# Substitutions in a minibinder against a Thalassomonas glutathione S-transferase domain protein

An aspartate sat on one helix of the target, its acidic side chain near a loop and two helices of the starting 70-residue minibinder. The target was a glutathione S-transferase C-terminal domain-containing protein from Thalassomonas. All structures and all effects on binding described here were computed, not measured.

Target sequence: MYKLYYAPDACSLAIHISLEELNADFKPLRVNIGEEVSPELLEVNPLATVPVLIDDDLILTEGVAILNYLADHFPTSSLRPETGKARGEFYQWMNILSAGLHRSYCRAFAPGAYVKSEPAADEVYEVADEEIQEMFIFIDKHLASRSYLLGEQVSFIDFYLFAMLGWTDALSCPLSSYENLSAFYERIRVRPAVQRAYATENE

Starting binder: MTEKEKRKILNEIQDHATREAIKLARKRNGGKHNEETAKEVRKLMKIFFSIVYKTKDPEEAYKKIKELLY

Computed backbone of the complex, before any changes:
């Protein structure tokens, strides 16, 4: 049985959905950001970040590390392609999402980690917003001929993108401005596993 | 708590508040990702940025932001 420390609608949602898609035996543990951090969470992650996956004595952080760990432990799952060219593309997308798109969101949502004045924070947000829009144009074009990032087979990276698409209302262009991204978002949103994850996180 | 630790917590509060603002604004706009939702979220974000930069105490900042969200 896994334990997942998550915060509602944070990037931990990608892991939460993935555990539901795998039909994994896990216990979701909510972290309420801005409130007193539980001693239990601090013992397993002194930085109090989410997601944290616990598997027996293993304490694993970092979303893409967690997703690949789960892929290794569910070898019959199709959520990570087999070794070869498709696996290379899967890793490429993991890095585009984790090192590119997600980092731009970090700058947009918490510019105070980068600059100390309010006017500078506004500038950081504006640049991050432009970077995200450029990434969305790229991904939207990519999805014009594909149901999912890797083609017609859904994978873990689709759940990671989905979690970040839920944040688009913080940007200058809404999700509805991107036809193929909007269709993709709806395709993922209606999945039973996504609905189960949301039901837990909204409680 | 050191000033570095306070700043880290303030950044986490700011990040979390943005996600809650998205959820609140979508609920008020029929669950849609549209221009009205985005405008409301951006207005709330600007207020949250100001609170975080002016208050500097994590508990106080969180209380002010919570009152705007809930």
């Amino acid at each position: 049985m896994y334990k997942l420390y998550y915060a509602p609608d944070a990037c931990s949602l990608a892991i939460h959905i993935s555990l539901e898609e795998l039909n994994a035996d896990f216990k979701p543990l909510r972290v309420n950001i801005g409130e007193e951090v539980s001693p239990e969470l601090l013992e397993v992650n002194p930085l109090a970040t989410v997601p944290v996956l616990i598997d027996d004595d293993l304490i694993l952080t970092e979303g893409v590390a967690i997703l690949n760990y789960l892929a290794d432990h569910f070898p019959t799952s199709s959520l990570r392609p087999e070794t070869g060219k498709a696996r290379g593309e899967f890793y490429q997308w993991m890095n585009i999402l984790s090192a590119g798109l997600h980092r731009s969101y970090c700058r947009a949502f918490a510019p105070g980690a980068y600059v100390k004045s309010e006017p500078a924070a506004d500038e950081v947000y504006e640049v991050a917003d432009e970077e995200i829009q450029e990434m969305f144009i790229f991904i939207d074009k990519h999805l014009a001929s594909r149901s999912y990032l890797l083609g017609e087979q859904v994978s873990f990276i689709d759940f990671y993108l989905f979690a970040m698409l839920g944040w688009t209302d913080a940007l200058s262009c809404p999700l509805s401005s991107y036809e193929n991204l909007s269709a993709f978002y709806e395709r993922i949103r209606v999945r039973p596993a996504v609905q189960r994850a949301y039901a837990t996180e909204n409680e | 708590m050191t000033e570095k630790e306070k700043r880290k917590i303030l950044n986490e509060i700011q990040d979390h508040a943005t996600r809650e603002a998205i959820k609140l604004a979508r609920k008020r706009n029929g669950g849609k990702h549209n221009e009205e939702t985005a405008k409301e979220v951006r207005k709330l974000m600007k207020i949250f940025f100001s609170i975080v930069y002016k208050t500097k105490d994590p508990e106080e900042a969180y209380k002010k932001i919570k009152e705007l969200l809930y």

That aspartate was D169. Each design was compared with the baseline, the best binder up to that point, beginning with the starting sequence.

## R to L at position 26

Changing R to L at position 26 made predicted affinity far lower. The arginine, on binder helix 1, had only grazed target D169 and Y185, and the leucine design had no reliable docked model. Losing a positive charge near D169 may have mattered, though such faint contacts hardly explained the drop.

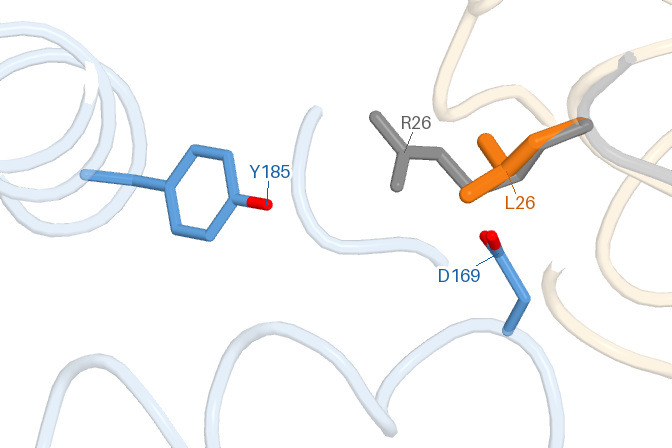
R to L at position 26, overlaid on the earlier pose near D169 and Y185, with the old side chain gray, the new one orange and target residues blue. Dashes in these pictures mark polar contacts in a single prediction; the text counts only contacts that most of the models share.

## S to D at position 50

With S to D at position 50, computed binding went down. The serine on helix 2 had scarcely reached target E118. Aspartate put a negative charge beside that glutamate, probably causing repulsion.

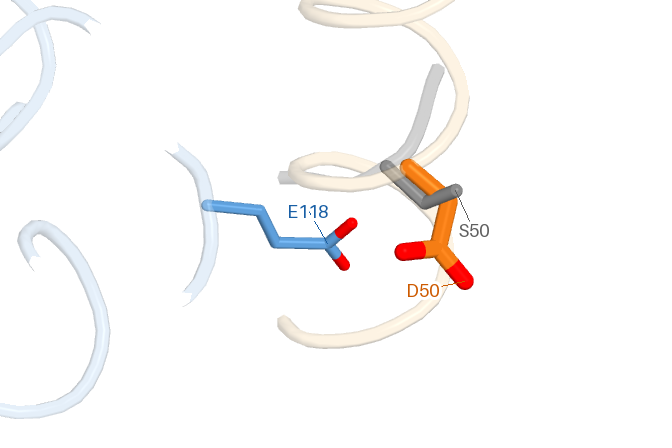
S to D at position 50, with target E118.

## V to Y at position 41

Substituting V to Y at position 41 sent computed binding sharply down. Valine on helix 2 had rested against target D169 and A170, whereas tyrosine yielded no dependable pose. The ring was probably too large for the space.

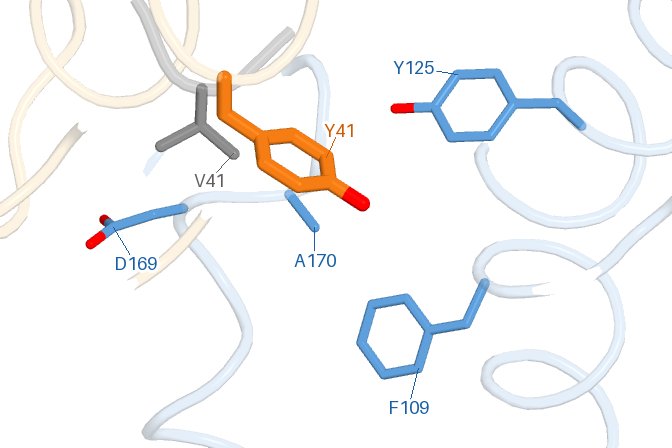
V to Y at position 41, with target F109, Y125, D169 and A170.

## T to I at position 18

Predicted affinity was higher after T to I at position 18. Both side chains lay against target F109 from helix 1, but the fully nonpolar isoleucine plausibly suited the aromatic ring better. Binder Q14 also gained a hydrogen bond to the F109 backbone, and binder R19 met target D9. This design became the baseline.

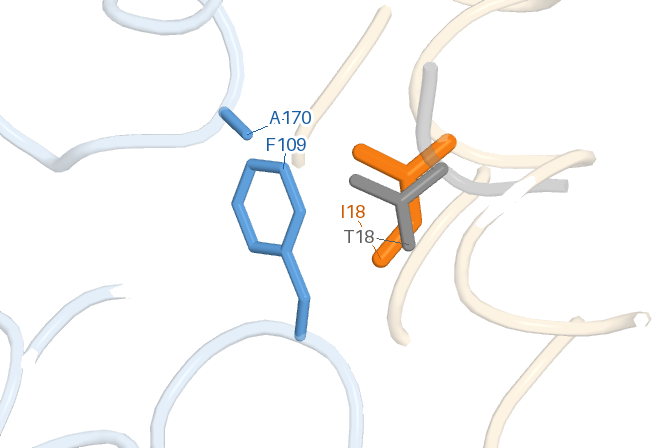
T to I at position 18, with target F109 and A170.

## H to R at position 33

Changing H to R at position 33 raised computed binding. Histidine in this binder loop had touched target G166 and L175 and hydrogen-bonded to D169 and Y185. Arginine kept a bond to Y185, added bonds to T168 and the L165 backbone, and formed a salt bridge with D169. Its long, charged side chain seemed well matched to these acceptors.

Binder R26 now also paired with D169 and bonded to the G166 backbone, while binder K8 reached target L47. The baseline now carried I18 and R33.

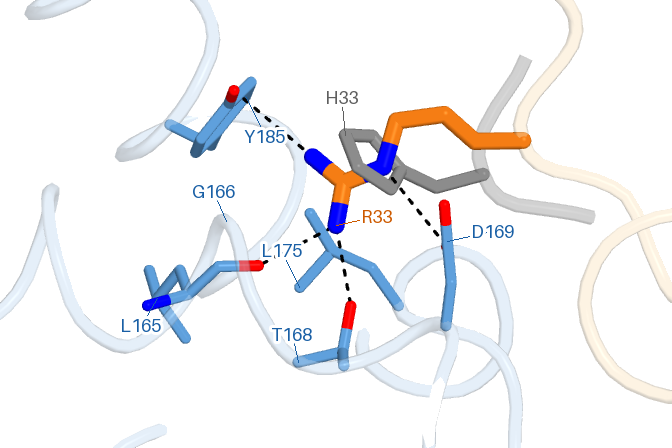
H to R at position 33, with target L165, G166, T168, D169, L175 and Y185.

## R to F at position 19

With R to F at position 19, predicted affinity was lower. Phenylalanine on helix 1 kept contact with target A10 and W167 and added F109, but could not make arginine's hydrogen bond to the D9 backbone. Binder Y53 lost its bond to the G112 backbone, while S50 gained one to E118. The added packing apparently failed to repay the losses.

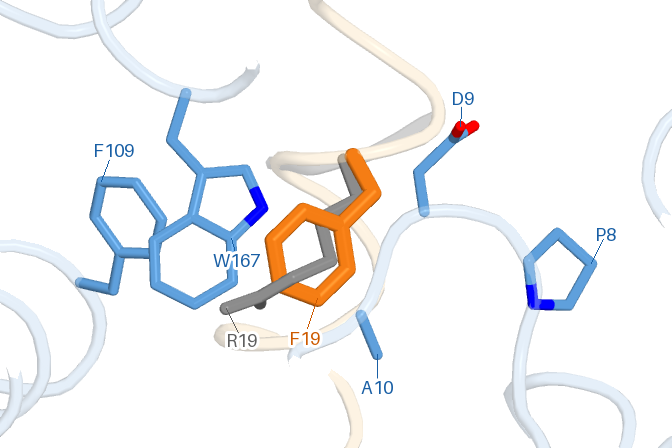
R to F at position 19, with target P8, D9, A10, F109 and W167.

## R to M at position 33

Computed binding fell steeply with R to M at position 33. No trustworthy pose emerged. Methionine is long and flexible, but lacks the charge and donor groups with which arginine had engaged target L165, T168, D169 and Y185, a likely reason for the fall.

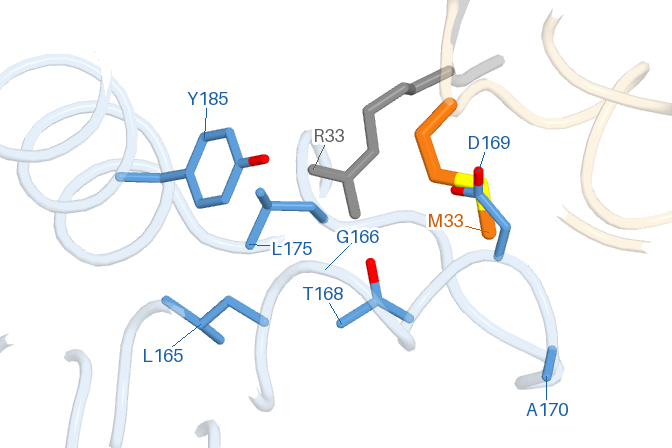
R to M at position 33, overlaid on the earlier pose among target residues including T168, D169 and Y185.

## I to L at position 22

Substituting I to L at position 22 lowered predicted affinity. Like isoleucine, leucine lay against target W167 and D169 from helix 1, and it also reached A170. The contacts did not explain the decline, though the different branching may have fitted less well.

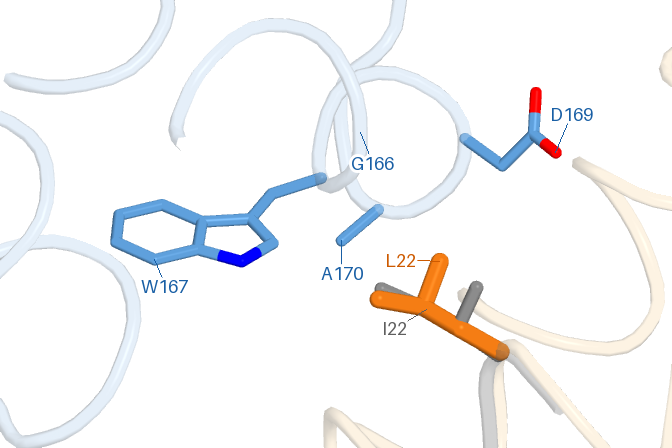
I to L at position 22, with target G166, W167, D169 and A170.

## R to L at position 33

Predicted affinity was much lower for R to L at position 33. The complex could not be modelled with confidence. Like methionine, leucine offered only a nonpolar surface where arginine had paired with target D169 and donated hydrogen bonds.

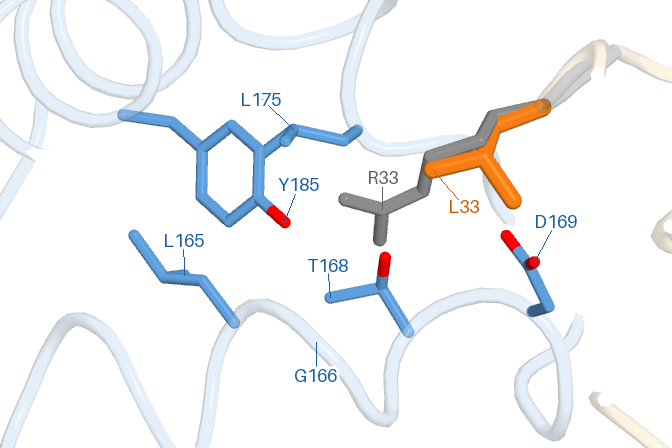
R to L at position 33, overlaid on the earlier pose among target residues including T168, D169 and Y185.

## V to I at position 41

Changing V to I at position 41 drove computed binding far down. Isoleucine met the same target residues, D169 and A170, and binder K8 lost contact with L47. This did little to explain so large an effect, but alongside the tyrosine result it suggested little room beyond valine.

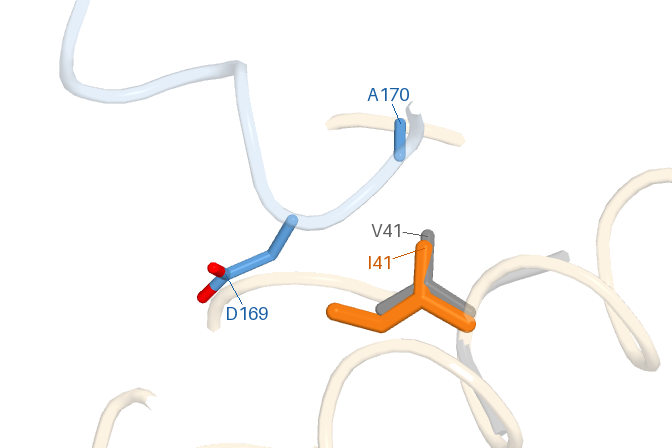
V to I at position 41, with target D169 and A170.

## R to S at position 33

With R to S at position 33, computed binding dropped heavily. Serine hydrogen-bonded to target D169 and the L175 backbone, and its own backbone bonded to S176. However, the salt bridge and the bonds to L165, T168 and Y185 vanished, as did binder M45's contact with F109. Polarity alone seemed no replacement for arginine's reach and charge.

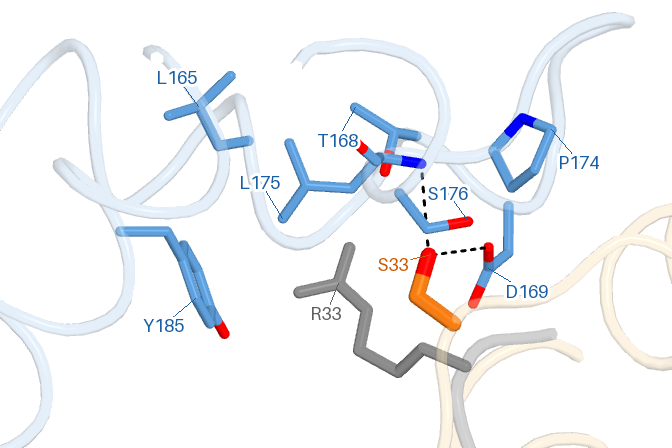
R to S at position 33, with target residues including D169, L175 and S176.

## S to D at position 50

On the current baseline, S to D at position 50 again gave lower predicted affinity. Aspartate once more brought a like charge close to target E118, which serine had only brushed. Binder H16 gained contacts with N32 and E36, while I22 lost D169 and Y62 lost its packing against E35. Repulsion remained the likeliest shared cause.

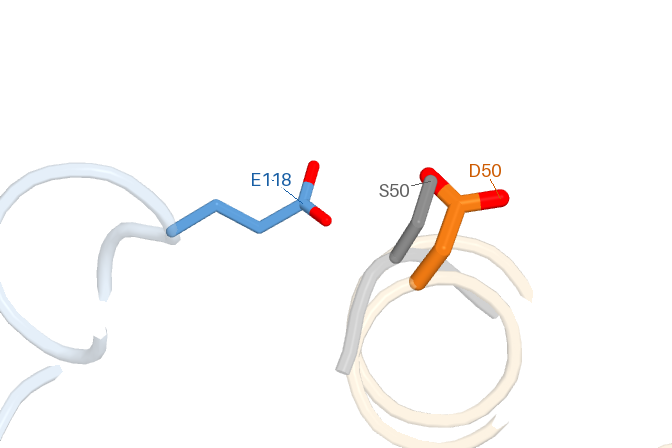
S to D at position 50, with target E118.

## N to V at position 11

Computed binding went down with N to V at position 11. Asparagine on helix 1 had touched target A110, G112 and A113 and hydrogen-bonded to the G112 backbone. Valine kept only the packing against G112 and A113, suggesting that a polar group was useful here. Elsewhere, binder S50 bonded to E118 and K8 left L47.

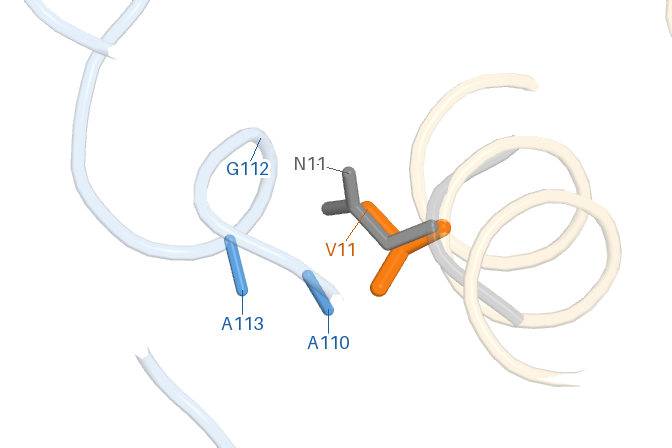
N to V at position 11, with target A110, G112 and A113.

## Q to L at position 14

Substituting Q to L at position 14 left predicted affinity about the same. Glutamine's hydrogen bond from helix 1 to the target F109 backbone gave way to leucine packing against that residue, apparently an even trade. The baseline kept Q14.

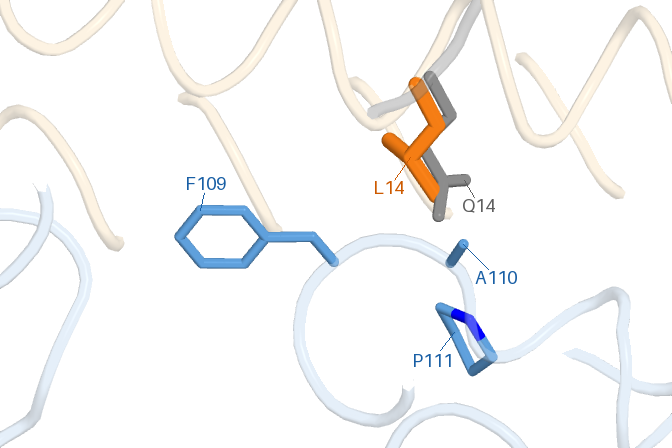
Q to L at position 14, with target F109, A110 and P111.

## Y to Q at position 62

Computed binding held roughly steady after Y to Q at position 62. Tyrosine on helix 3 had lain against target G34 and E35, bonding to the latter. Glutamine touched G34 and bonded to its backbone instead, and binder K8 lost L47. The ring seemed dispensable, but the baseline retained Y62.

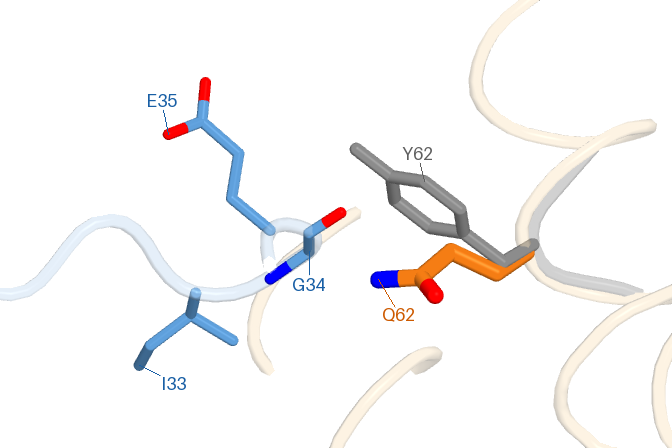
Y to Q at position 62, with target I33, G34 and E35.

## A to N at position 38

With A to N at position 38, predicted affinity was higher. Alanine on helix 2 had made only marginal contact with target D169 and L171. Asparagine hydrogen-bonded to the backbones of T168, L171 and C173 and nestled against D169 and P174, while binder R42 gained packing against L171. An amide can both donate and accept hydrogen bonds, which probably suited this stretch of backbone. N38 joined the baseline.

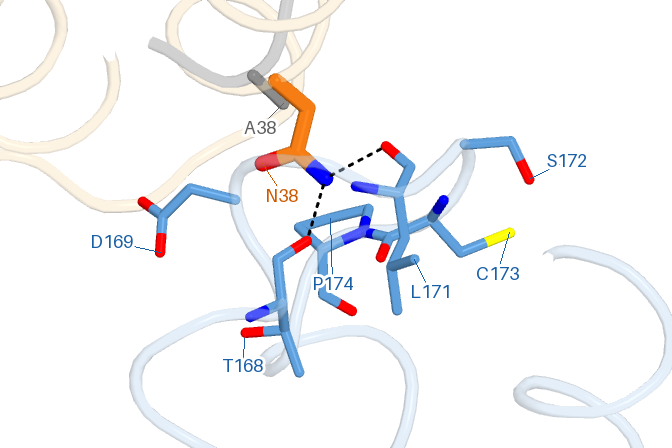
A to N at position 38, with target T168, D169, L171, S172, C173 and P174.

## R to L at position 26

On this baseline, R to L at position 26 again made predicted affinity far lower. Arginine had held a salt bridge with target D169 and a bond to the G166 backbone, whereas leucine only skimmed D169. Binder R33 also lost its bond to L165, and M45 left F109, suggesting that R26 helped seat the wider interface.

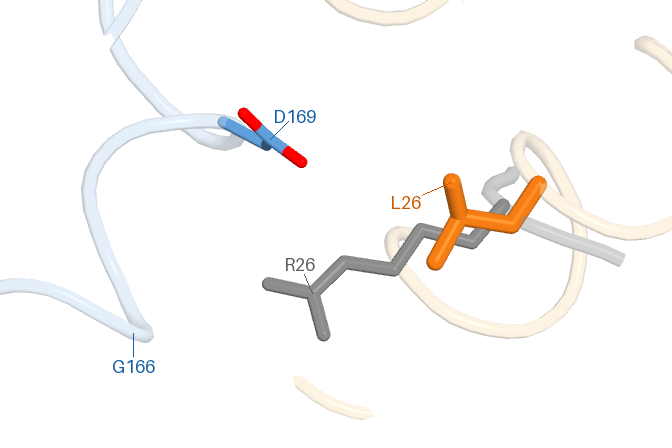
R to L at position 26, with target G166 and D169.

## R to H at position 26

Changing R to H at position 26 brought computed binding sharply down. Histidine touched and hydrogen-bonded to target D169, but lacked the salt bridge and the G166 bond. Binder R33 picked up the G166 backbone, and R7 gained contacts with G112 and K116. Shorter and usually neutral, histidine apparently could not stand in for arginine.

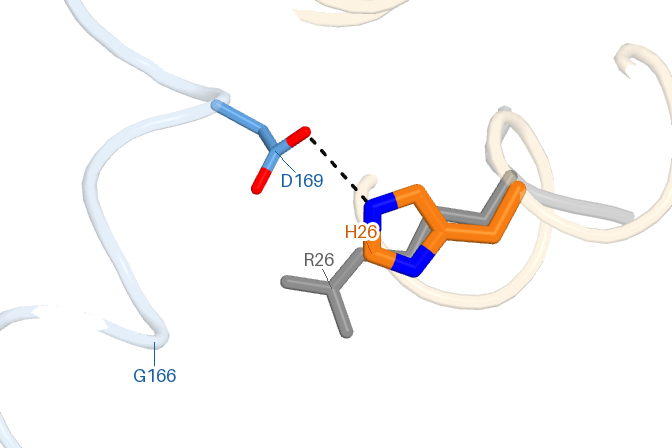
R to H at position 26, with target G166 and D169.

## The final design

The best design carried T to I at position 18, H to R at position 33 and A to N at position 38. Its predicted affinity was far higher than the starting binder's, and its interface was modelled with confidence.

Final binder: MTEKEKRKILNEIQDHAIREAIKLARKRNGGKRNEETNKEVRKLMKIFFSIVYKTKDPEEAYKKIKELLY

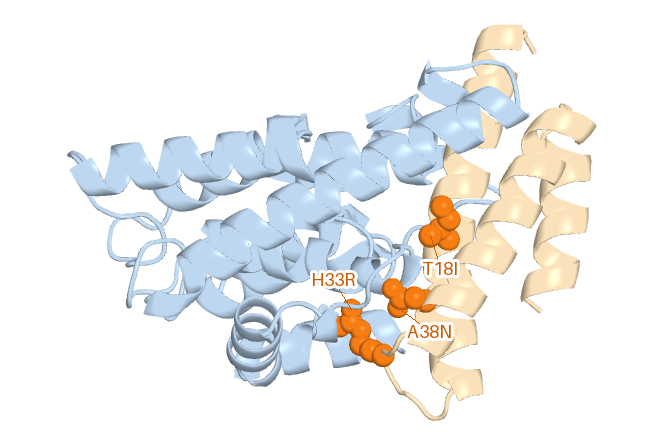
The final complex, with the target pale blue, the binder pale orange and side chains that differ from the start as orange spheres.

## What this target wants from a binder

The predictions favored surrounding target D169 with long, positively charged hydrogen-bond donors, namely arginines at binder positions 26 and 33. Beside them, they favored asparagine at 38 to engage the target backbone and compact valine at 41 against D169 and A170.

On helix 1, they favored isoleucine at 18 against F109 and at 22 against W167, with N11 and R19 able to bond to the backbone at G112 and D9. Positions 14 and 62 tolerated the alternatives tried. Binder M45, F49 and Y53 added contacts in the models but were never varied.

The substitutions to avoid, by these predictions, were uncharged replacements for the arginines at 26 and 33, larger side chains at 41, nonpolar ones at 11 and 19, leucine at 22, and a negative charge at 50 beside target E118.